# Fitting a nanobody to a phage tail assembly chaperone

A surface that mixes charged and oily side chains poses a chemical problem: a binder must cover the hydrocarbon without stranding the charges away from water. The site studied here, on a phage tail assembly chaperone protein (E, or 41 or 14) from Thermoactinomycetaceae, was such a surface, with glutamates lying among hydrophobic residues and threonines on helices and adjoining loops. All structures and outcomes below were predicted by computation, and none was measured.

Target sequence: MANKQRGYVEVTLDRRRRLKFDLNALSELEGALGKPVTQLNDSTVGMQELRAMVWAGLLHEDPGLTLRDTGEIIELERIEAITEKVTEALLAAFPQGEGKNGKGGPTGTGRKPSASPSGRSA

Starting nanobody: EVQLVESGGGLVQAGGSLRLFCAASGFTVGSNQMAWLRQAPGKRREWVALIDRYGLKLYADSVKDRFTISRDNAKNTVSLQMNSLKPEDTAIYFCARYIEEDDYLWGQGTQVTVSS

The two are predicted to dock like this:
Amino acid sequence: MANKQRGYVEVTLDRRRRLKFDLNALSELEGALGKPVTQLNDSTVGMQELRAMVWAGLLHEDPGLTLRDTGEIIELERIEAITEKVTEALLAAFPQGEGKNGKGGPTGTGRKPSASPSGRSA
Amino acid sequence: EVQLVESGGGLVQAGGSLRLFCAASGFTVGSNQMAWLRQAPGKRREWVALIDRYGLKLYADSVKDRFTISRDNAKNTVSLQMNSLKPEDTAIYFCARYIEEDDYLWGQGTQVTVSS
């Protein structure tokens, strides 16, 4: 909710930082990836591409940040959390990706599960 | 009633292949970030691969080009194709739904053993 209203997504790296994919960020990301950002949906990304995504998303607050600096603040133990925040920021910039996936969901199972029902994980 | 159930583990010789499956119930895999993690004896659980809500697929360097994560939204499953297996890949493999930082829904895991 607050993220959509402010146009950024908070991520914890070396400190709390804010991801935002404005046009300048998307332009820089395309340059670093060597391909259009519209090709990221359903694509395989490596660690270099993830670093580029995080880097580009941080430029609005830290325009002097380098790819190497970004690589030093990404912790591999937190890759899932960082990827989720990058995804959230991408969906804020390109809502069609989530809308496409969400339209195919089963309507009969559309109720959200209760938080923390017992017996699910080992 | 939210569950993740892994299957497809087993014993395989080095260089062989296995395909793991994860059946989800109570939520849709396509609307969630899903991952495979593994834990070898005496080691910390480590991330292997993920597929997110945007469709991005990401792999640990140790498995890149050998493993492929996929999902089947119609069957509500996630799978991991593992090729060119090495003894170092021996571990319990877990399917996981990422919820938020340090909070996951886990399956019970499936054992993969790669003999030399």

Numbering runs sequentially along each chain and follows no antibody scheme. Every change was made in the binder, and each mutant was compared with the template, the best design up to that point.

## 1. Positions 33, 52, 56 and 104

The first mutant changed Q to I at position 33, D to N at position 52, L to F at position 56 and Y to H at position 104. Its predicted effect was to improve binding, and it became the template.

In CDR1, Q33 had hydrogen-bonded to the target's backbone at E80 and E84, whereas I33 lay against those residues. In CDR2, N52 kept the hydrogen bond to target T87 while shedding a charge, plausibly helpful near glutamates. L56 had touched target L40 and M53; the larger F56 covered V45, M53 and T83, a largely nonpolar patch suited to a ring. In CDR3, H104 hydrogen-bonded to target E80, where tyrosine had only packed.

The pose also shifted, bringing binder Y54 against target E84 and E88 and costing binder K57 its backbone bond to target S43. No single change could take the credit.

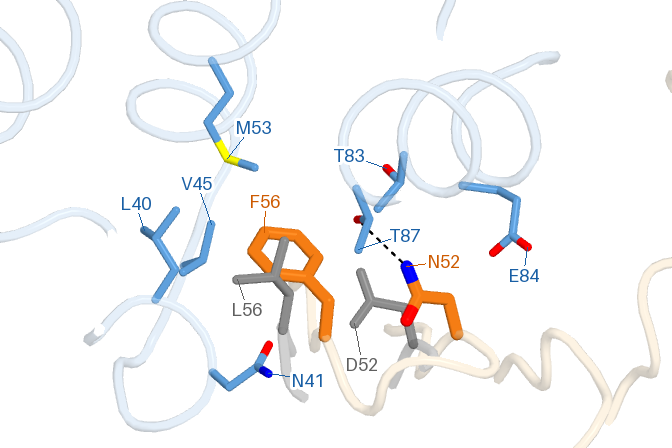
Binder L to F at position 56 and D to N at position 52 near target V45, M53, T83 and T87, with old side chains gray, new ones orange and target residues blue. Only one of the repeated predictions is pictured each time, with dashes for its possible hydrogen bonds; the discussion ignores those that don't recur across predictions.

## 2. Positions 50 and 54

With L to I at position 50 and Y to K at position 54, the predicted outcome was a far looser binder, with no reliable pose. In the template's CDR2, L50 had rested on target I79, E80 and T83, and Y54 had spanned E84, T87, E88 and L91. Lysine offered the glutamates a countercharge but lacked the ring's broad face, and isoleucine's branch near the backbone may also have fitted poorly.

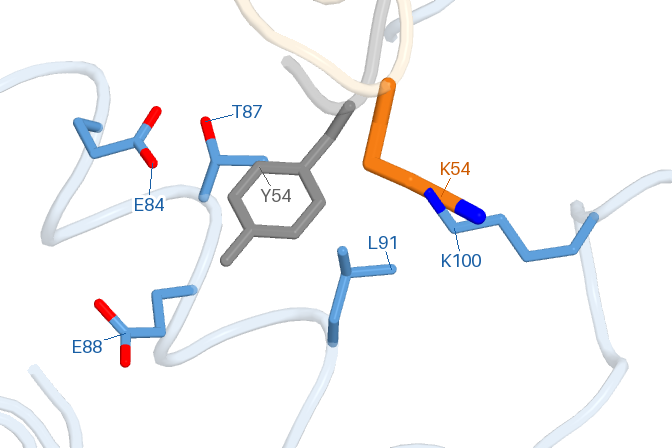
Binder Y to K at position 54, laid onto the template's pose, with target E84, T87, E88 and L91.

## 3. Positions 52 and 56

Introducing N to S at position 52 and F to L at position 56 was predicted to lower binding sharply. No dependable pose emerged. Serine may have been too short to reach target T87, while leucine offered less surface to target V45, M53 and T83.

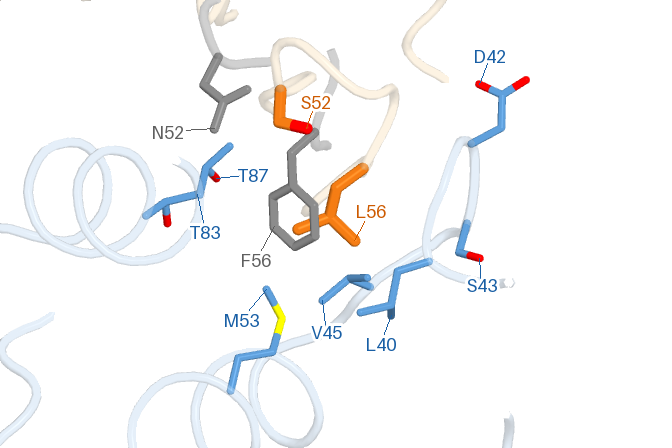
Binder F to L at position 56 and N to S at position 52, with target V45, M53, T83 and T87.

## 4. Positions 50 and 54

What L to I at position 50 and Y to M at position 54 did to predicted binding was reduce it greatly, leaving the pose uncertain. Methionine is uncharged, so lysine's charge could not account for both this result and that of mutant 2. They shared the lost ring beside target L91 and the new isoleucine, and either might have been responsible.

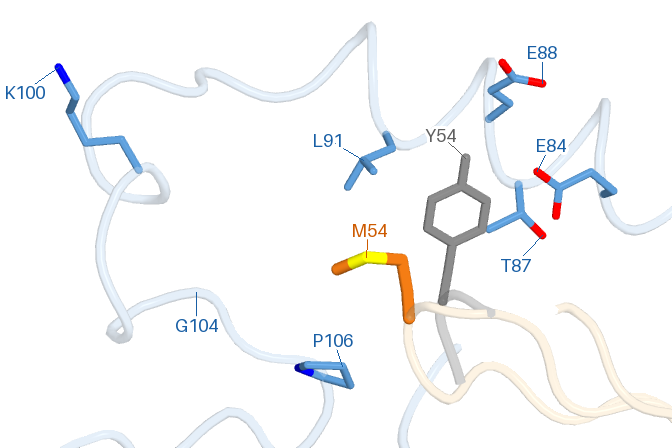
Binder Y to M at position 54, with target E84, T87, E88 and L91.

## 5. Positions 50, 54, 98 and 101

This mutant combined L to V at position 50, Y to Q at position 54, Y to H at position 98 and E to K at position 101. The expected outcome was much looser binding, without a trustworthy pose. Besides shrinking both CDR2 side chains, it replaced the CDR3 tyrosine lying on target E80 and A81. It also reversed the charge of binder E101, which had formed a salt bridge with target R78, possibly turning attraction into repulsion.

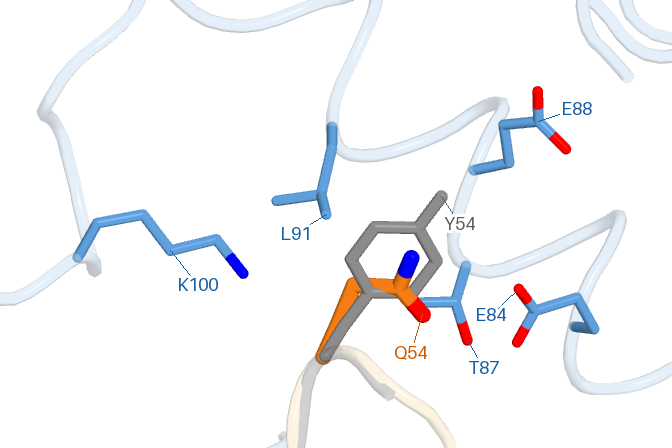
Binder Y to Q at position 54, laid onto the template's pose, with target E84, T87, E88 and L91.

## 6. Positions 52, 53, 55 and 59

Introducing N to P at position 52, R to K at position 53, G to D at position 55 and Y to R at position 59 was predicted to weaken binding severely. The binder could not be placed with confidence. Proline could not reproduce the side-chain hydrogen bond to target T87, and both it and the loss of glycine may have strained CDR2. Binder R53 had paired with target E84, while Y59 had packed on T44 and bonded backbone to backbone with V45.

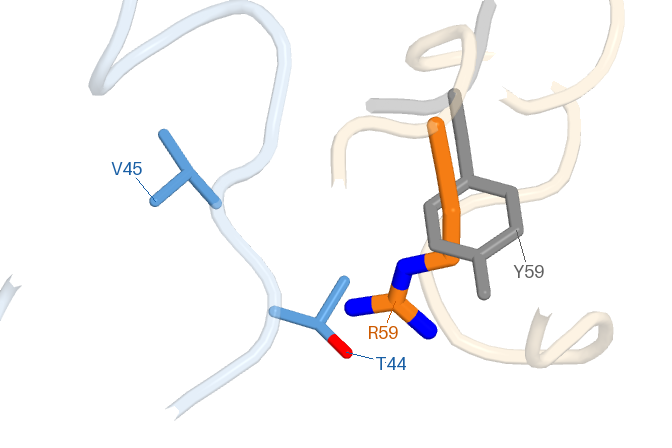
Binder Y to R at position 59, with target T44 and V45.

## 7. Positions 34, 99, 102 and 104

The next mutant changed M to I at position 34, I to L at position 99, D to G at position 102 and H to Y at position 104. Its computed effect was to reduce binding greatly. Positions 34 and 99 made no lasting target contact, D102 had only grazed target E77, and Y104 still hydrogen-bonded to target E80. However, the pose shifted, separating binder L50 from target I79 and binder Y54 from target E84. The penalty may therefore have been indirect.

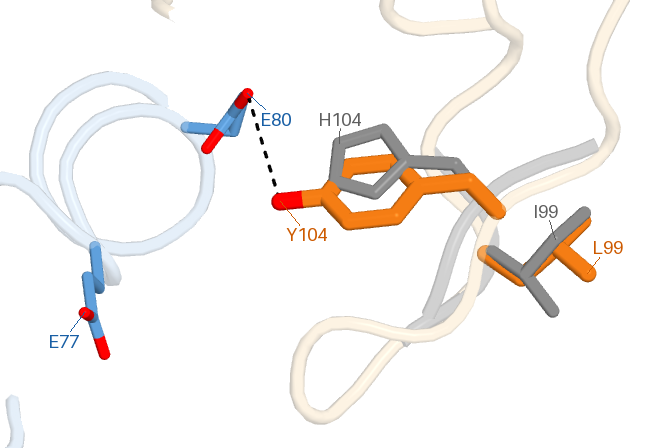
Binder H to Y at position 104 and I to L at position 99, with the old binder laid onto the new pose near target E77 and E80.

## 8. Positions 99 and 103

With I to L at position 99 and D to R at position 103, the predicted outcome was a tighter binder, which became the template. Neither CDR3 position held a steady target contact before or after. The pose shifted, however, and neighboring binder D102 gained packing and a salt bridge with target R78. The changes may have repositioned the loop, and replacing an acid with a base may have suited the acidic site.

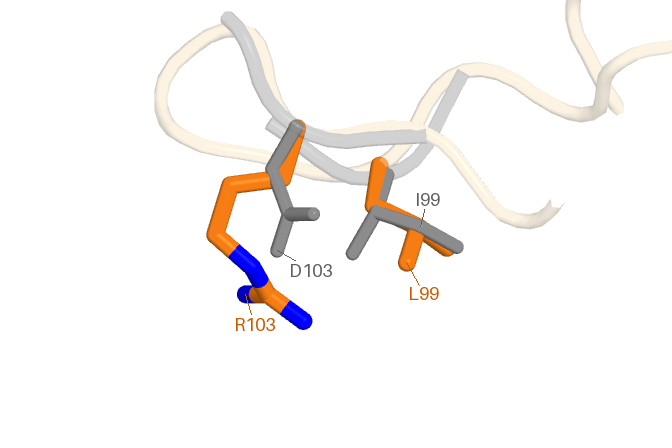
Binder D to R at position 103 and I to L at position 99, with the old binder laid onto the new pose and no target residue close enough to draw.

## 9. Positions 31, 33, 58 and 104

Introducing S to W at position 31, I to Y at position 33, L to M at position 58 and H to R at position 104 was predicted to lower binding steeply, and gave no convincing pose. Binder S31 had lacked a stable contact, but L58 had nestled among target V45, G46, L50 and I79. Binder I33 and H104 had both met target E80, where larger replacements may have caused crowding despite arginine's favorable charge.

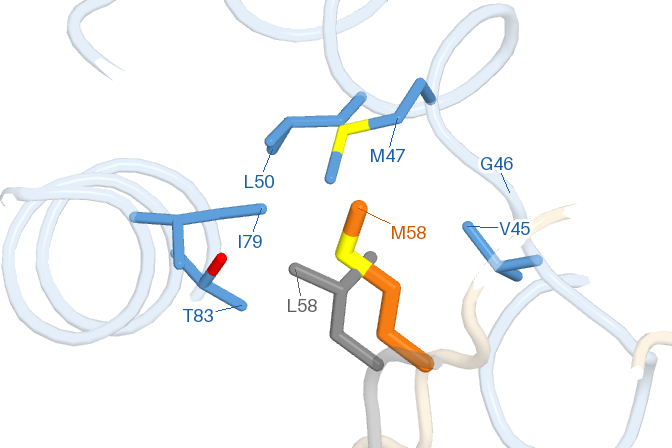
Binder L to M at position 58, with target V45, G46, L50 and I79.

## 10. Positions 27 and 56

What F to Y at position 27 and F to Y at position 56 did to modelled binding was reduce it greatly. Position 27 stayed off the interface, and Y56 touched the same target residues as F56: V45, M53, T83 and T87. The contacts did not explain the loss, although a hydroxyl can be costly on a largely nonpolar patch.

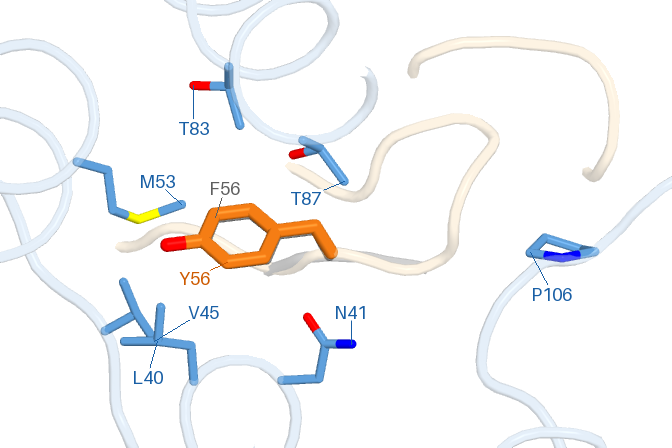
Binder F to Y at position 56, with target V45, M53, T83 and T87.

## 11. Positions 31 and 50

With S to Q at position 31 and L to H at position 50, predicted binding was on par with the template, which was retained. Position 31 remained without a steady contact. Binder H50 preserved leucine's packing on target I79, E80 and T83 and added a hydrogen bond to T83. That bond may have merely repaid the cost of taking a polar ring out of water.

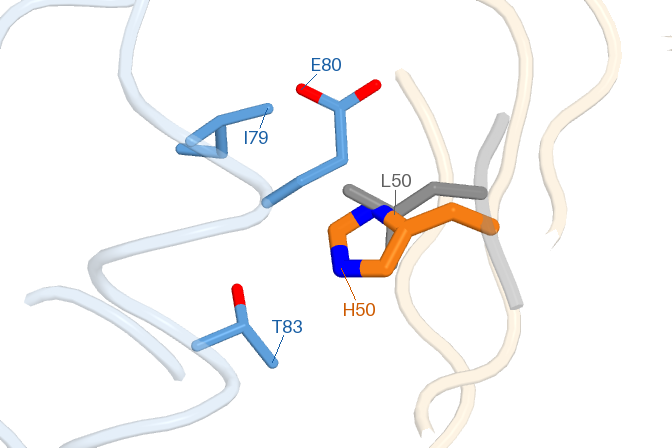
Binder L to H at position 50, with target I79, E80 and T83.

## 12. Positions 52 and 56

Introducing N to L at position 52 and F to Y at position 56 was predicted to cut binding drastically, and the pose was unresolved. Leucine resembles asparagine in size, but its side chain could not hydrogen-bond to target T87. The added hydroxyl at position 56 was an equally plausible cause.

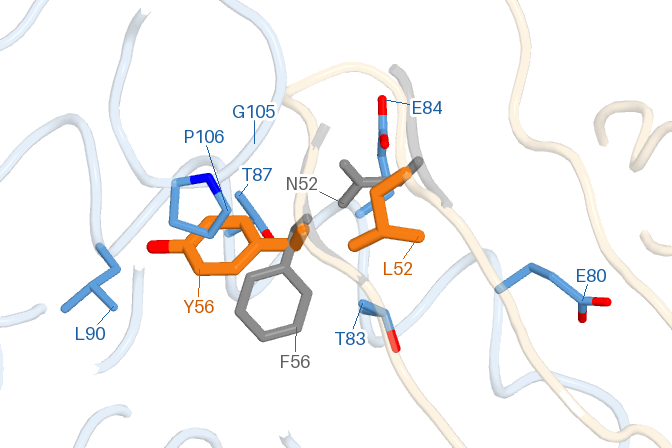
Binder F to Y at position 56 and N to L at position 52, laid onto the template's pose, with target T83, E84 and T87.

## 13. Positions 30 and 33

The predicted effect of G to R at position 30 and I to V at position 33 was to reduce binding. Position 30 traded a glancing contact with target R111 for one with P117. V33 still met target E80 and E84, though with a smaller side chain. Binder N52 gained contacts with target T83 and E84 while binder Y54 lost E88, suggesting a less favorable fit along the helix.

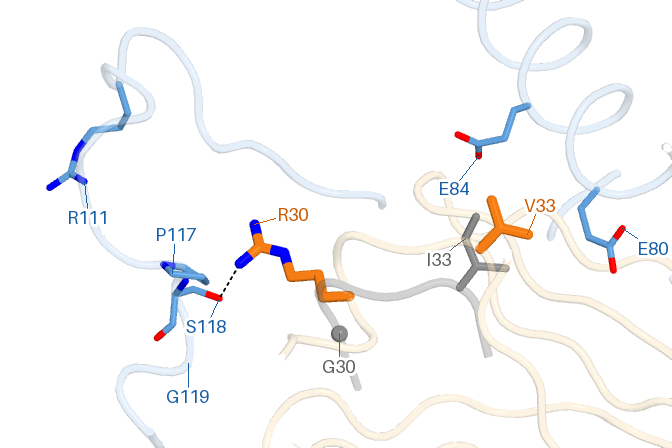
Binder I to V at position 33 and G to R at position 30, with target E80, E84, R111 and P117.

## 14. Positions 30, 31, 56 and 59

This mutant carried G to F at position 30, S to G at position 31, F to Y at position 56 and Y to D at position 59. The computed outcome was a much looser binder. Neither new CDR1 residue engaged the target, and D59 kept the contacts with target T44 and V45. In a shifted pose, Y56 left target V45, M53 and T83 for L40 and N41, hydrogen-bonding to the latter. Its hydroxyl may have found a partner at the expense of hydrophobic packing.

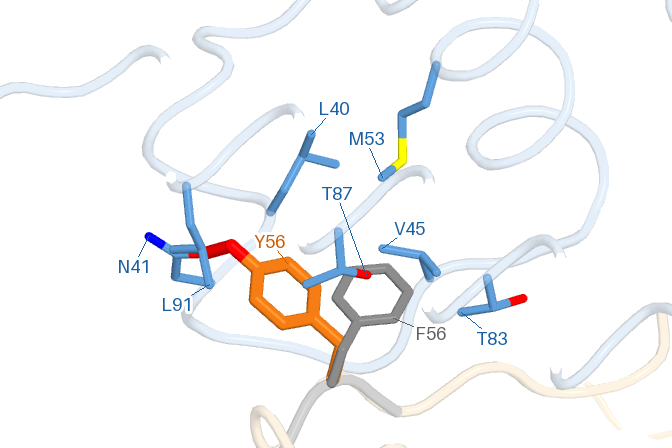
Binder F to Y at position 56, with target L40, N41, V45, M53 and T83.

## 15. Positions 35 and 55

Introducing A to L at position 35 and G to D at position 55 was predicted to lower binding. In CDR1, L35 pressed on target E80, which alanine had only brushed, while position 55 made no steady contact in either form. Elsewhere, binder D102 lost its salt bridge to target R78, and binder R53 its packing on target E84. Those losses may have outweighed the added contact.

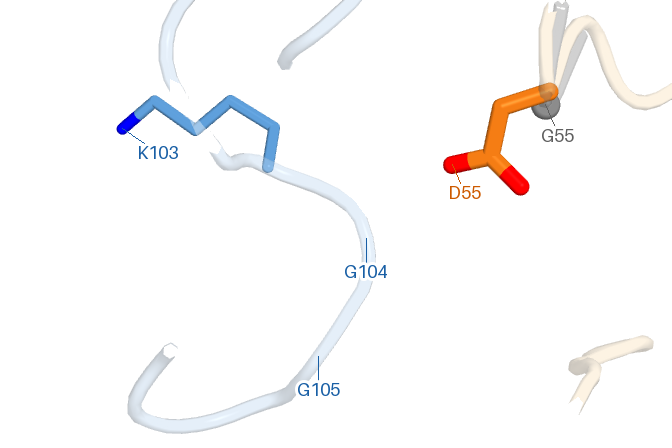
Binder G to D at position 55, with target K103, G104 and G105.

## 16. Positions 52 and 53

What N to K at position 52 and R to T at position 53 did to expected binding was diminish it severely, with no credible pose remaining. Lysine was probably too long to copy asparagine's bond to target T87, and threonine could not form arginine's salt bridge with target E84. Moving the positive charge along by one residue did not appear to compensate.

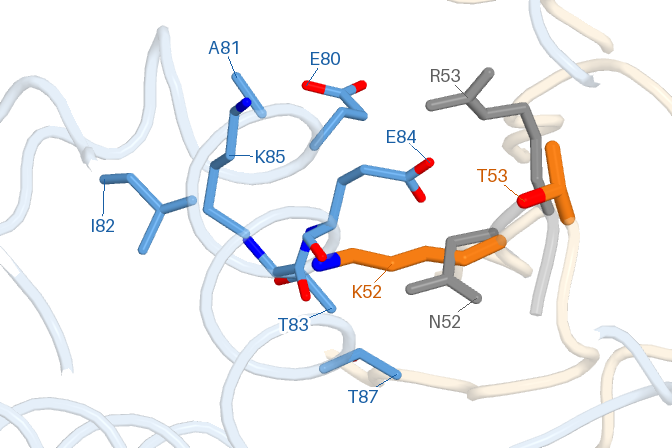
Binder N to K at position 52 and R to T at position 53, laid onto the template's pose, with target T83, E84 and T87.

## 17. Positions 52, 56, 98 and 104

With N to D at position 52, F to L at position 56, Y to R at position 98 and H to Y at position 104, the predicted outcome was far looser binding and an undetermined pose. Three changes restored starting residues, returning an acid to the position that met target T87 and a smaller side chain to the patch around target M53. The other removed the ring of binder Y98 from target E80. Their separate costs could not be distinguished.

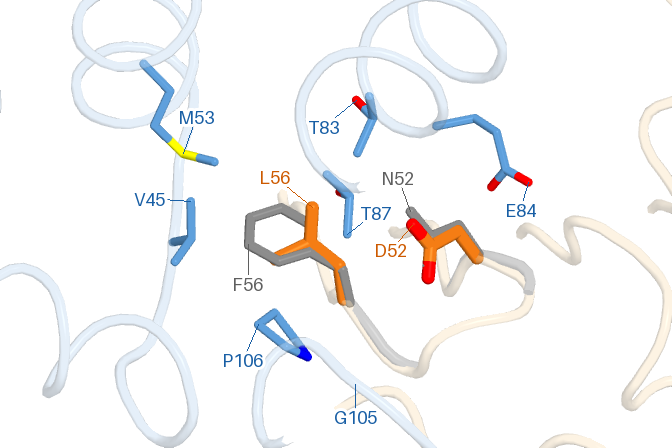
Binder F to L at position 56 and N to D at position 52, laid onto the template's pose, with target V45, M53, T83 and T87.

## 18. Positions 53 and 102

Introducing R to K at position 53 and D to P at position 102 was predicted to lower binding greatly. K53 retained the packing and salt bridge with target E84, whereas P102 lost both kinds of contact with target R78. Binder Y59 also came off target T44. Losing the acid while stiffening CDR3 seemed the likelier cause, though it was not tested alone.

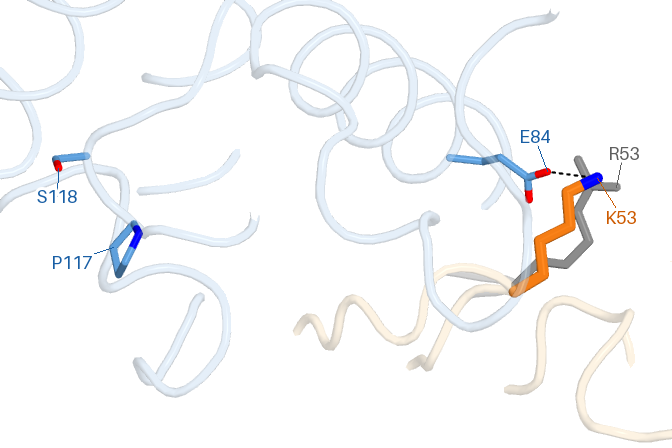
Binder R to K at position 53, with target E84, P117 and S118.

## 19. Positions 31, 56, 57 and 104

This mutant changed S to F at position 31, F to Y at position 56, K to S at position 57 and H to K at position 104. Its predicted effect was to reduce binding heavily, and no firm pose was found. Binder S31 and K57 had made little or no target contact. Suspicion therefore fell on the hydroxyl at position 56 and on the loss of the histidine that had packed against and hydrogen-bonded to target E80.

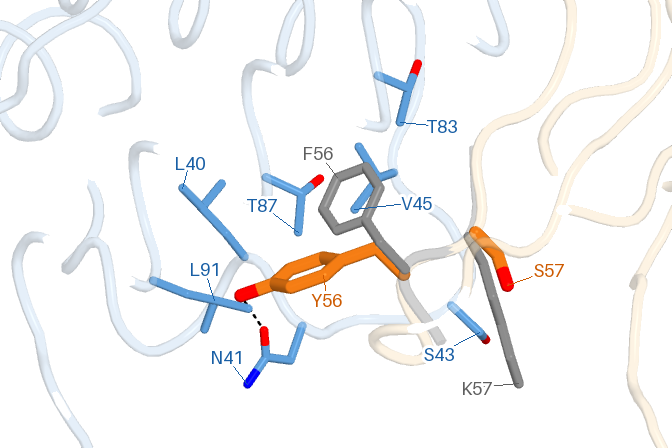
Binder F to Y at position 56 and K to S at position 57, with target L40, V45, T83 and T87.

## What the target wanted from a binder

The best design was mutant 8, which also carried the changes of mutant 1. It was predicted to bind far better than the starting nanobody, with a moderately confident interface.

Final nanobody: EVQLVESGGGLVQAGGSLRLFCAASGFTVGSNIMAWLRQAPGKRREWVALINRYGFKLYADSVKDRFTISRDNAKNTVSLQMNSLKPEDTAIYFCARYLEEDRHLWGQGTQVTVSS

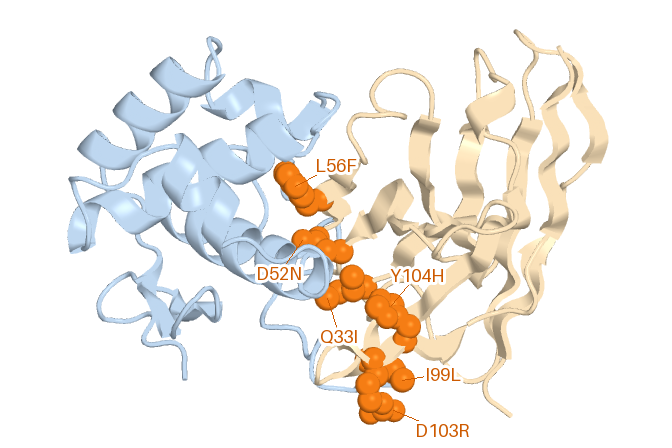
The whole final complex, with the target pale blue, the binder pale orange and side chains differing from the start as orange spheres.

The predictions favored an interface centered on CDR2. Binder F56 and L58 covered the hydrophobic region around target V45, Y54 laid a ring along the helix toward target L91, and Y59 bonded to the backbone of target V45. Position 50 accepted leucine or histidine against target I79 and T83, while binder I33, Y98 and framework W47 supplied further packing.

The favored polar contacts came from a neutral amide at position 52 for target T87, a base at 53 for target E84, histidine at 104 for target E80 and an acid at 102 for target R78. Binder L99 and R103 appeared to help indirectly.

The predictions disfavored mutants that lost the ring at position 54, replaced N52, D102 or H104, or put tyrosine or leucine at position 56. Because changes always came in groups, these preferences remained inferences. Overall, the models favored preserving hydrophobic coverage and well-placed polar partners, since an extra contact or a promising charge did not by itself ensure tighter predicted binding.